The target was an OmpH family outer membrane protein from Bacteroidota.

Target sequence: MKPKILILISMFFMTAVSVQAQSKIGYINSLELLSYMPDIRRADSTLKLMADEMQKQYGFYVQEYQTKLDDYNTNVPTWSPEKKEATETDLLSMQERIANYEQSSQQKIEKKKQELYDPLVTRANEAIQAVGKEQNLICVIDASTGALIYAGEEMVNILPLVKQKLNIPQ

Starting nanobody, numbered sequentially along the chain: QVQLQESGGGLVQAGGSLRLSCAASGSIDDNIRMGWYRQAPGKQREFVAISVLGVGIYAGSVKGRFTISRDNAKNTVYLQMNSLEPEDTAVYYCNVGNFLDNYWGQGTQVTVSA

Modelled complex:
């Protein structure tokens, strides 16, 4: 009785072990994942507002310069030497202001992009890694790179699990 | 989205001229900034010229010698460089975009010999 029961349990256990030995490869589109994260929309909105303000101020500086340059080109023959020289000095200063504003604003927006996006990329990567470990995957391939030309039935799309890990509605 | 192709660099003697071109692929609007920056060996990249809202803006070091122009139908910006000096030796980079989206070319070498 006991030896026959042990043989049946052993055979059933051996088939269960065979099924559990298969390890799989995961994949995810990381750009798609980022697009679902709530903070990405807030980051995009913050950067757009900042850039719109910078563009407005930049446009104002360019318009002031253009107006003064047009006045100079039209009226300079009628001006005293002193007014001509002062206006040319002003035009040069206005050009320098435009160039300096361009460079400083590009640096500010780039720094802000890093501040807002880097934590989100880190959270996404950590969630992908956690899901990969929990699912006992061999690796996870990022489909957004274009390296994944074909994903067969044994490949596991982990996007739904990663969204769940990040508390993102399905 | 926007890819940039620079051309026109090379070796020239002091006092000579070169014309740089930068063609942008993709859709760009007429109000987008197009410009040129340069980087000499061991130095930081510096502003050269910008074309924006129908206006050319120049660094003081190149004013009167360089002229920026653009052809919006071809999505192309040009830099005419006259009276070149050895100090103009650098890699010249095309830049197209706004504050959110900046695109940079690979650069074209300009070398001005004494």

All structures and binding outcomes here were computed, not measured.

Relative to the starting design, Ile32Thr/Gly54Lys/Ile57Leu weakened the predicted association and was set aside. Only the binder's Ile57, in CDR2, had made steady contacts, against target Tyr65, Gln95 and Ile98. Leucine's different branching may have fitted poorly there, but without a reliable pose the cause stayed open.

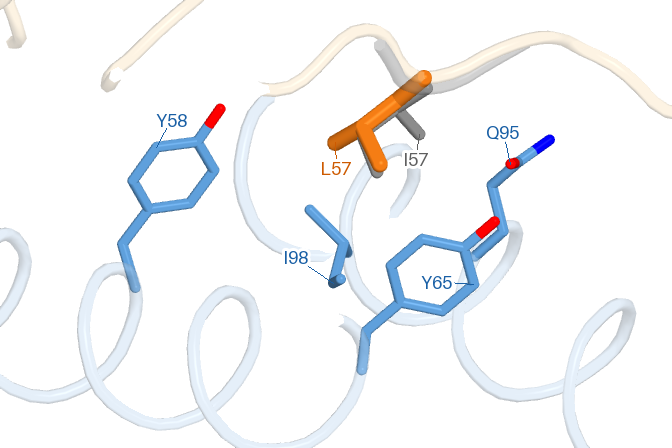
Ile57Leu is shown near target Tyr65, Gln95 and Ile98, with the old side chain gray, the new one orange and target residues blue. In every panel, a dashed line is a polar contact in that particular model; the text goes by what most predictions agree on, which may be fewer bonds.

The binder with Gly56Ser/Ile57Arg/Phe99Leu was predicted to fall far short of the starting design, and was dropped. Its pose was uncertain. In CDR3, Phe99 had lain against target Ala51, Met54, Gln55, Tyr58, Glu102 and Ser105, a broad patch that leucine might cover less well. Arginine also put a charge where Ile57 had packed, while Gly56 had only grazed the target.

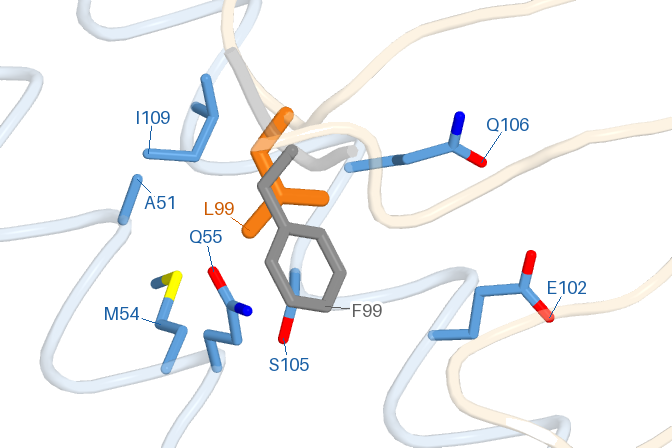
Phe99Leu is shown with target Ala51, Met54, Gln55, Glu102 and Ser105.

The Leu53Gly/Phe99Asp/Leu100Pro mutant's affinity was estimated to be far lower than the starting design's, so it too was discarded. No dependable pose emerged. Glycine removed the side chain that had touched target Val62, proline replaced the one beside target Leu47, and aspartate put a charge in place of the Phe99 ring, plausibly costly near target Met54 and Tyr58.

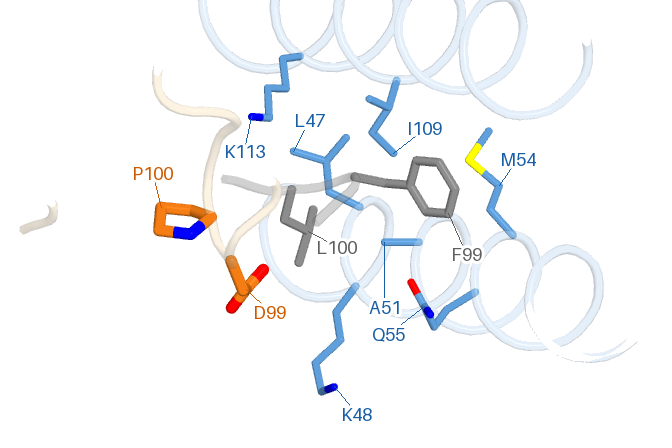
Phe99Asp/Leu100Pro is overlaid on the earlier pose, near target Leu47, Met54 and Lys113.

With Val52Leu/Leu53Trp, affinity was expected to fall, and the starting design stayed. Both CDR2 residues had rested on target Val62, and Val52 also on target Tyr58. Enlarging both may have crowded that helix, though the mutant could not be placed with confidence.

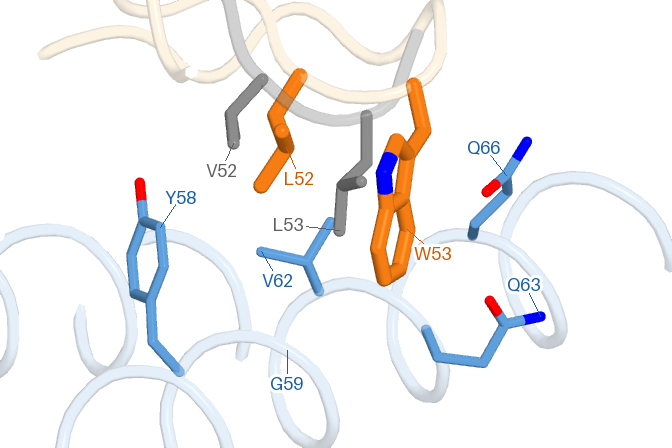
Val52Leu/Leu53Trp is shown with target Tyr58, Val62 and Gln66.

For this binder, Val52Leu/Phe99Trp/Leu100Ile was roughly neutral for predicted binding and was not kept. Trp99 held on to target Met54, Gln55, Tyr58 and Ser105, exchanging Ala51 and Glu102 for Gln106 and Ile109. Leu52 lost target Val62, and Ile100 shifted from target Leu47 to Ala51, losing a backbone hydrogen bond to Lys113. Framework Tyr37 gained a hydrogen bond to target Glu102, so gains and losses may have balanced.

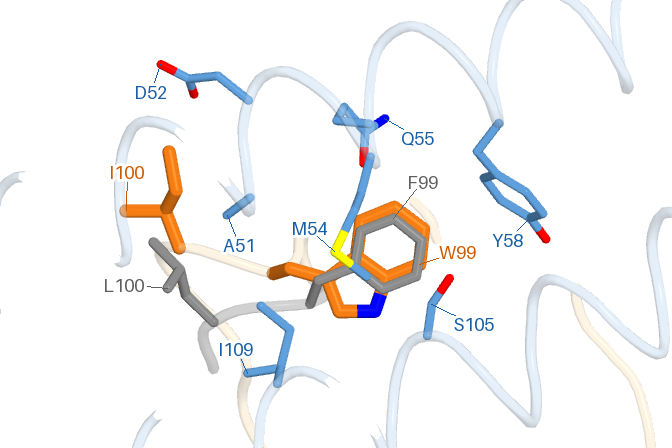
Phe99Trp/Leu100Ile is shown with target Ala51, Met54, Tyr58 and Ile109.

Relative to the starting design, Arg33Thr/Ile57Val/Gly97Trp strengthened the predicted association, making this the best design so far. In CDR3, Gly97 had made no steady contact, whereas Trp97 lay along target Glu102, Ser105, Gln106 and Ile109 and hydrogen-bonded to Ser105. That added surface may have outweighed the loss of Arg33's salt bridge to target Glu102, although no mutant isolated it. The smaller Val57 kept target Gln95 and Ile98 but released Tyr65.

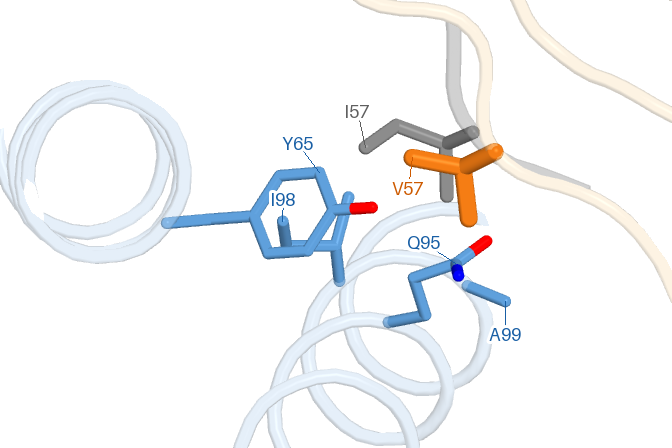
Ile57Val is shown with target Tyr65, Gln95 and Ile98.

The binder with Thr33Arg/Val52Ile/Phe99Asp was predicted to underperform the best design so far by a wide margin, and was dropped. It had no trustworthy pose. Restoring arginine in CDR1 and slightly enlarging Val52 came alongside another replacement of the Phe99 ring by aspartate. The recurrence suggested that the target's Met54 and Tyr58 patch was unsuited to a small, charged group.

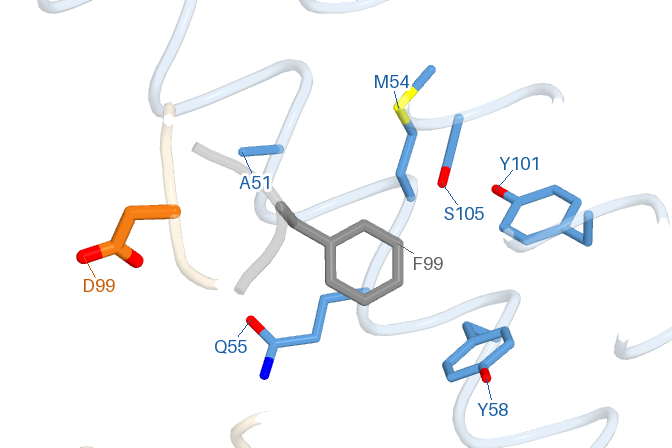
Phe99Asp is overlaid on the earlier pose, near target Ala51, Met54, Gln55 and Tyr58.

The Val57Leu/Trp97Arg/Phe99Gly mutant's estimated affinity was far below that of the best design so far, and it was not retained. It stripped both aromatic rings that CDR3 had laid on the target, and lengthened the side chain facing target Ile98. Lost packing seemed a likely explanation, but the pose was too uncertain to tell.

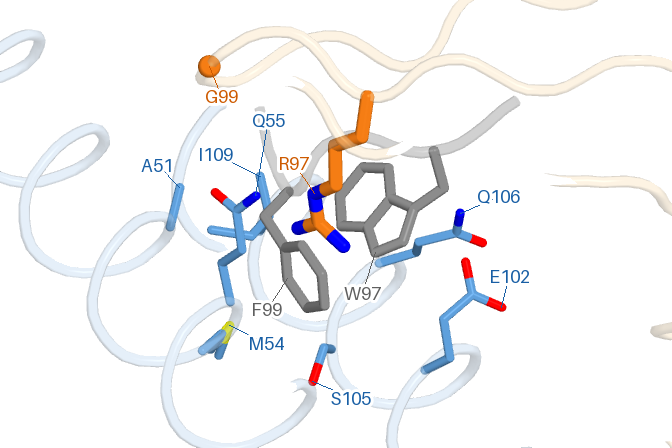
Trp97Arg/Phe99Gly is shown with target Met54, Glu102, Ser105 and Gln106.

With Asn31Gly/Leu53Phe, affinity was expected to drop, so neither mutation was kept. Binder position 31 only brushed target Gln55 before and after. Phe53 still touched target Val62 but lacked Leu53's backbone hydrogen bond to target Gln66, perhaps because the ring shifted the loop.

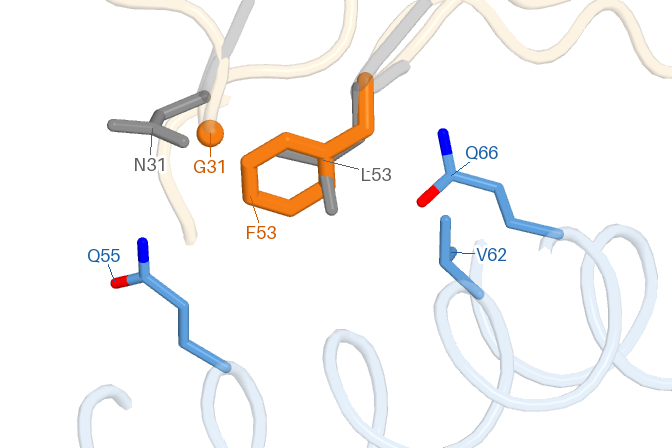
Leu53Phe/Asn31Gly is shown with target Gln55, Val62 and Gln66.

Val55Ile/Asn95Thr hindered predicted binding and was set aside. Ile55 met the same target residues as valine: Val62, Tyr65 and Gln66. Thr95, however, lost the hydrogen bond from the binder's Asn95 to target Gln106, possibly for lack of reach. Packing by binder Thr33, Tyr37 and Val52 also thinned.

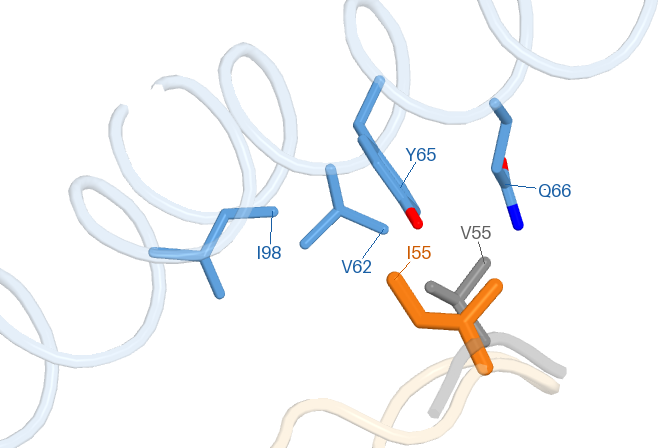
Val55Ile is shown with target Val62, Tyr65 and Gln66.

Relative to the best design so far, Ile50Trp/Val55Pro/Gly56Asp greatly weakened the predicted association and went no further. No convincing pose was found. Tryptophan added bulk where Ile50 had met target Glu102, while proline and the loss of glycine may have distorted the CDR2 turn facing target Tyr65.

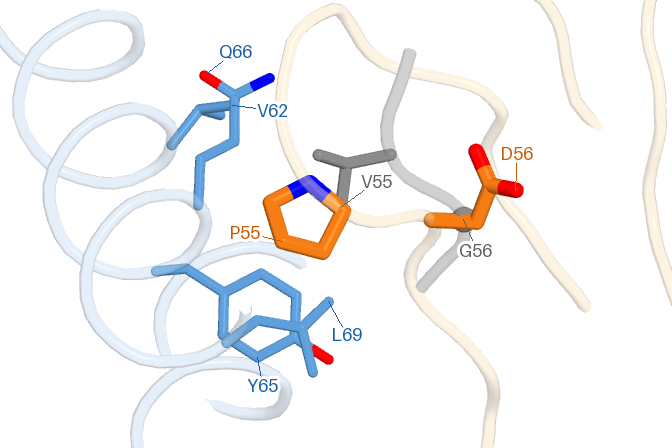
Val55Pro/Gly56Asp is overlaid on the earlier pose, near target Val62, Tyr65 and Gln66.

The binder with Leu100Pro/Asn102Ser was predicted to outbind the best design so far, and took its place. Pro100 kept target Leu47, Ala51 and the backbone hydrogen bond to Lys113, trading Lys48 for Ile109. Ser102 preserved a hydrogen bond to target Gln106 with less packing. Framework Tyr37 and Lys63 gained hydrogen bonds to target Glu102 and Gln95, though other contacts lapsed. Proline may have steadied CDR3; its earlier setback probably reflected the accompanying mutations.

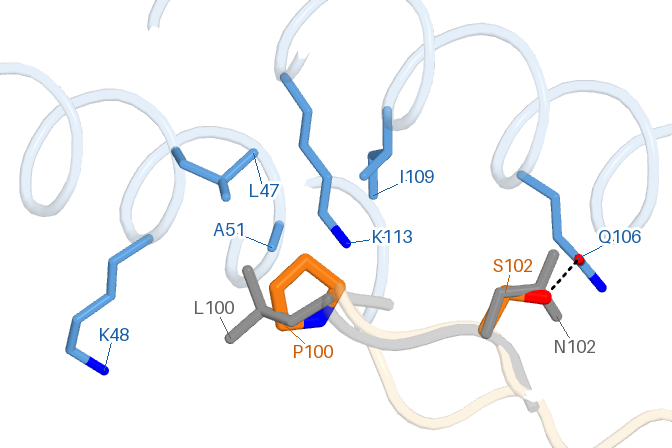
Leu100Pro/Asn102Ser is shown with target Leu47, Ala51, Gln106, Ile109 and Lys113.

The Ile50Thr/Val55Ile/Pro100Lys mutant's affinity was estimated to be higher than that of the best design so far, and all three mutations were carried forward. Thr50 still packed against target Glu102 and added a hydrogen bond, plausibly suiting the carboxylate better than isoleucine had. Lys100 gave up proline's packing but kept the backbone bond to target Lys113. Ile55 again preserved valine's contacts, suggesting that Asn95Thr had caused the earlier decline.

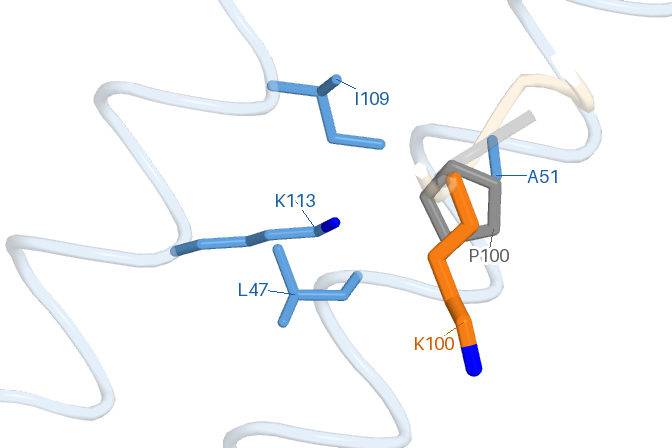
Pro100Lys is shown with target Leu47, Ala51, Ile109 and Lys113.

With Trp97Glu/Lys100Tyr, affinity was expected to fall sharply, and the mutant was discarded. Its pose was unreliable. Trp97 had covered target Tyr58, Glu102, Ser105 and Gln106. Glutamate removed that surface and could have repelled target Glu102, while the effect of tyrosine at binder position 100 remained unknown.

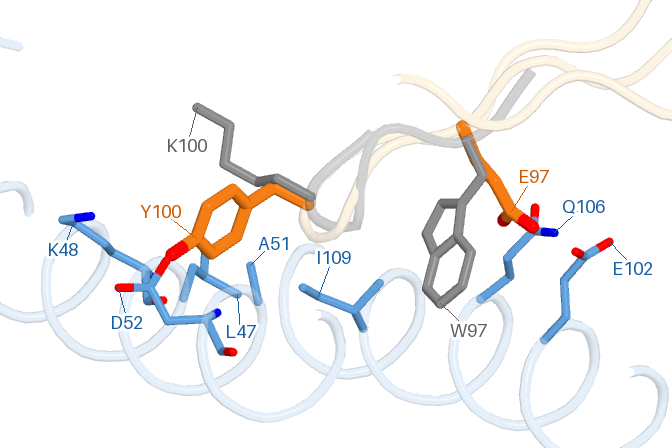
Trp97Glu/Lys100Tyr is overlaid on the earlier pose, near target Ala51, Glu102, Gln106 and Ile109.

Ile55Ser/Tyr58Leu/Asp101Glu severely hindered predicted binding and was not adopted. Ser55 hydrogen-bonded to target Tyr65 but gave up isoleucine's packing on target Val62, Tyr65 and Gln66. Binder position 58 lost its backbone hydrogen bond to target Gln95, and binder Val52 and Val57 lost packing too. Glu101 retained the salt bridge to target Lys113, so a loosened CDR2 seemed the likelier cause.

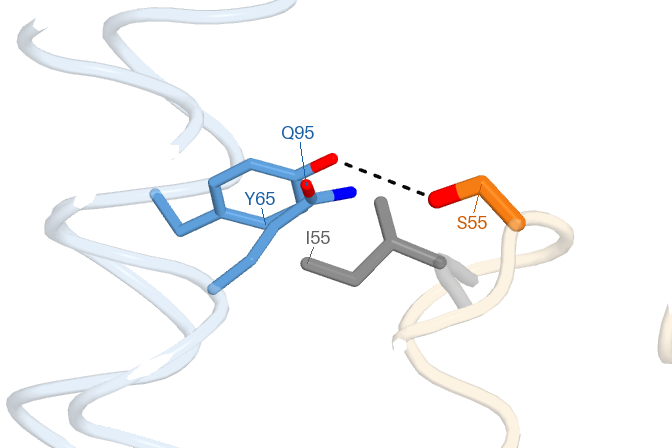
Ile55Ser is shown with target Tyr65 and Gln95, with the old binder overlaid on the new pose.

The best design overall carried Arg33Thr/Ile50Thr/Val55Ile/Ile57Val/Gly97Trp/Leu100Lys/Asn102Ser. It had a confidently modelled interface and was predicted to bind far better than the start.

Final sequence: QVQLQESGGGLVQAGGSLRLSCAASGSIDDNITMGWYRQAPGKQREFVATSVLGIGVYAGSVKGRFTISRDNAKNTVYLQMNSLEPEDTAVYYCNVWNFKDSYWGQGTQVTVSA

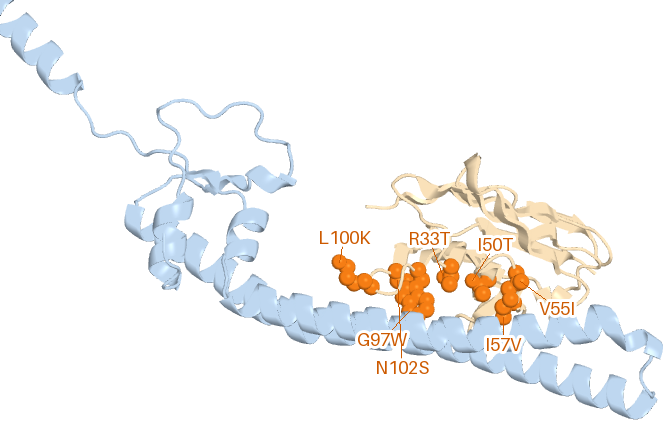
The final complex is shown with the target pale blue, the binder pale orange and side chains that differ from the start as orange spheres.

With the caveat that mutations always came in groups, the predictions favored two aromatic anchors in CDR3: Trp97 against target Tyr58, Glu102, Ser105 and Gln106, and Phe99, or perhaps tryptophan, against target Ala51, Met54, Gln55 and Tyr58. In CDR2, they favored modest aliphatic side chains, with Val52, Leu53 and Ile55 around target Val62, and Val57 against target Gln95 and Ile98.

Polar contacts completed the interface. Binder Tyr37 and Thr50 hydrogen-bonded to target Glu102, binder Asn95 and Ser102 to target Gln106, and the backbone of binder Tyr58 to target Gln95. Target Lys113 paired with the binder's acidic residue 101 and the backbone of residue 100, which accepted varied side chains.

The predictions argued against small or charged replacements for either aromatic anchor, bulky rings at binder positions 50 and 53, leucine or arginine at 57, and serine or proline at 55.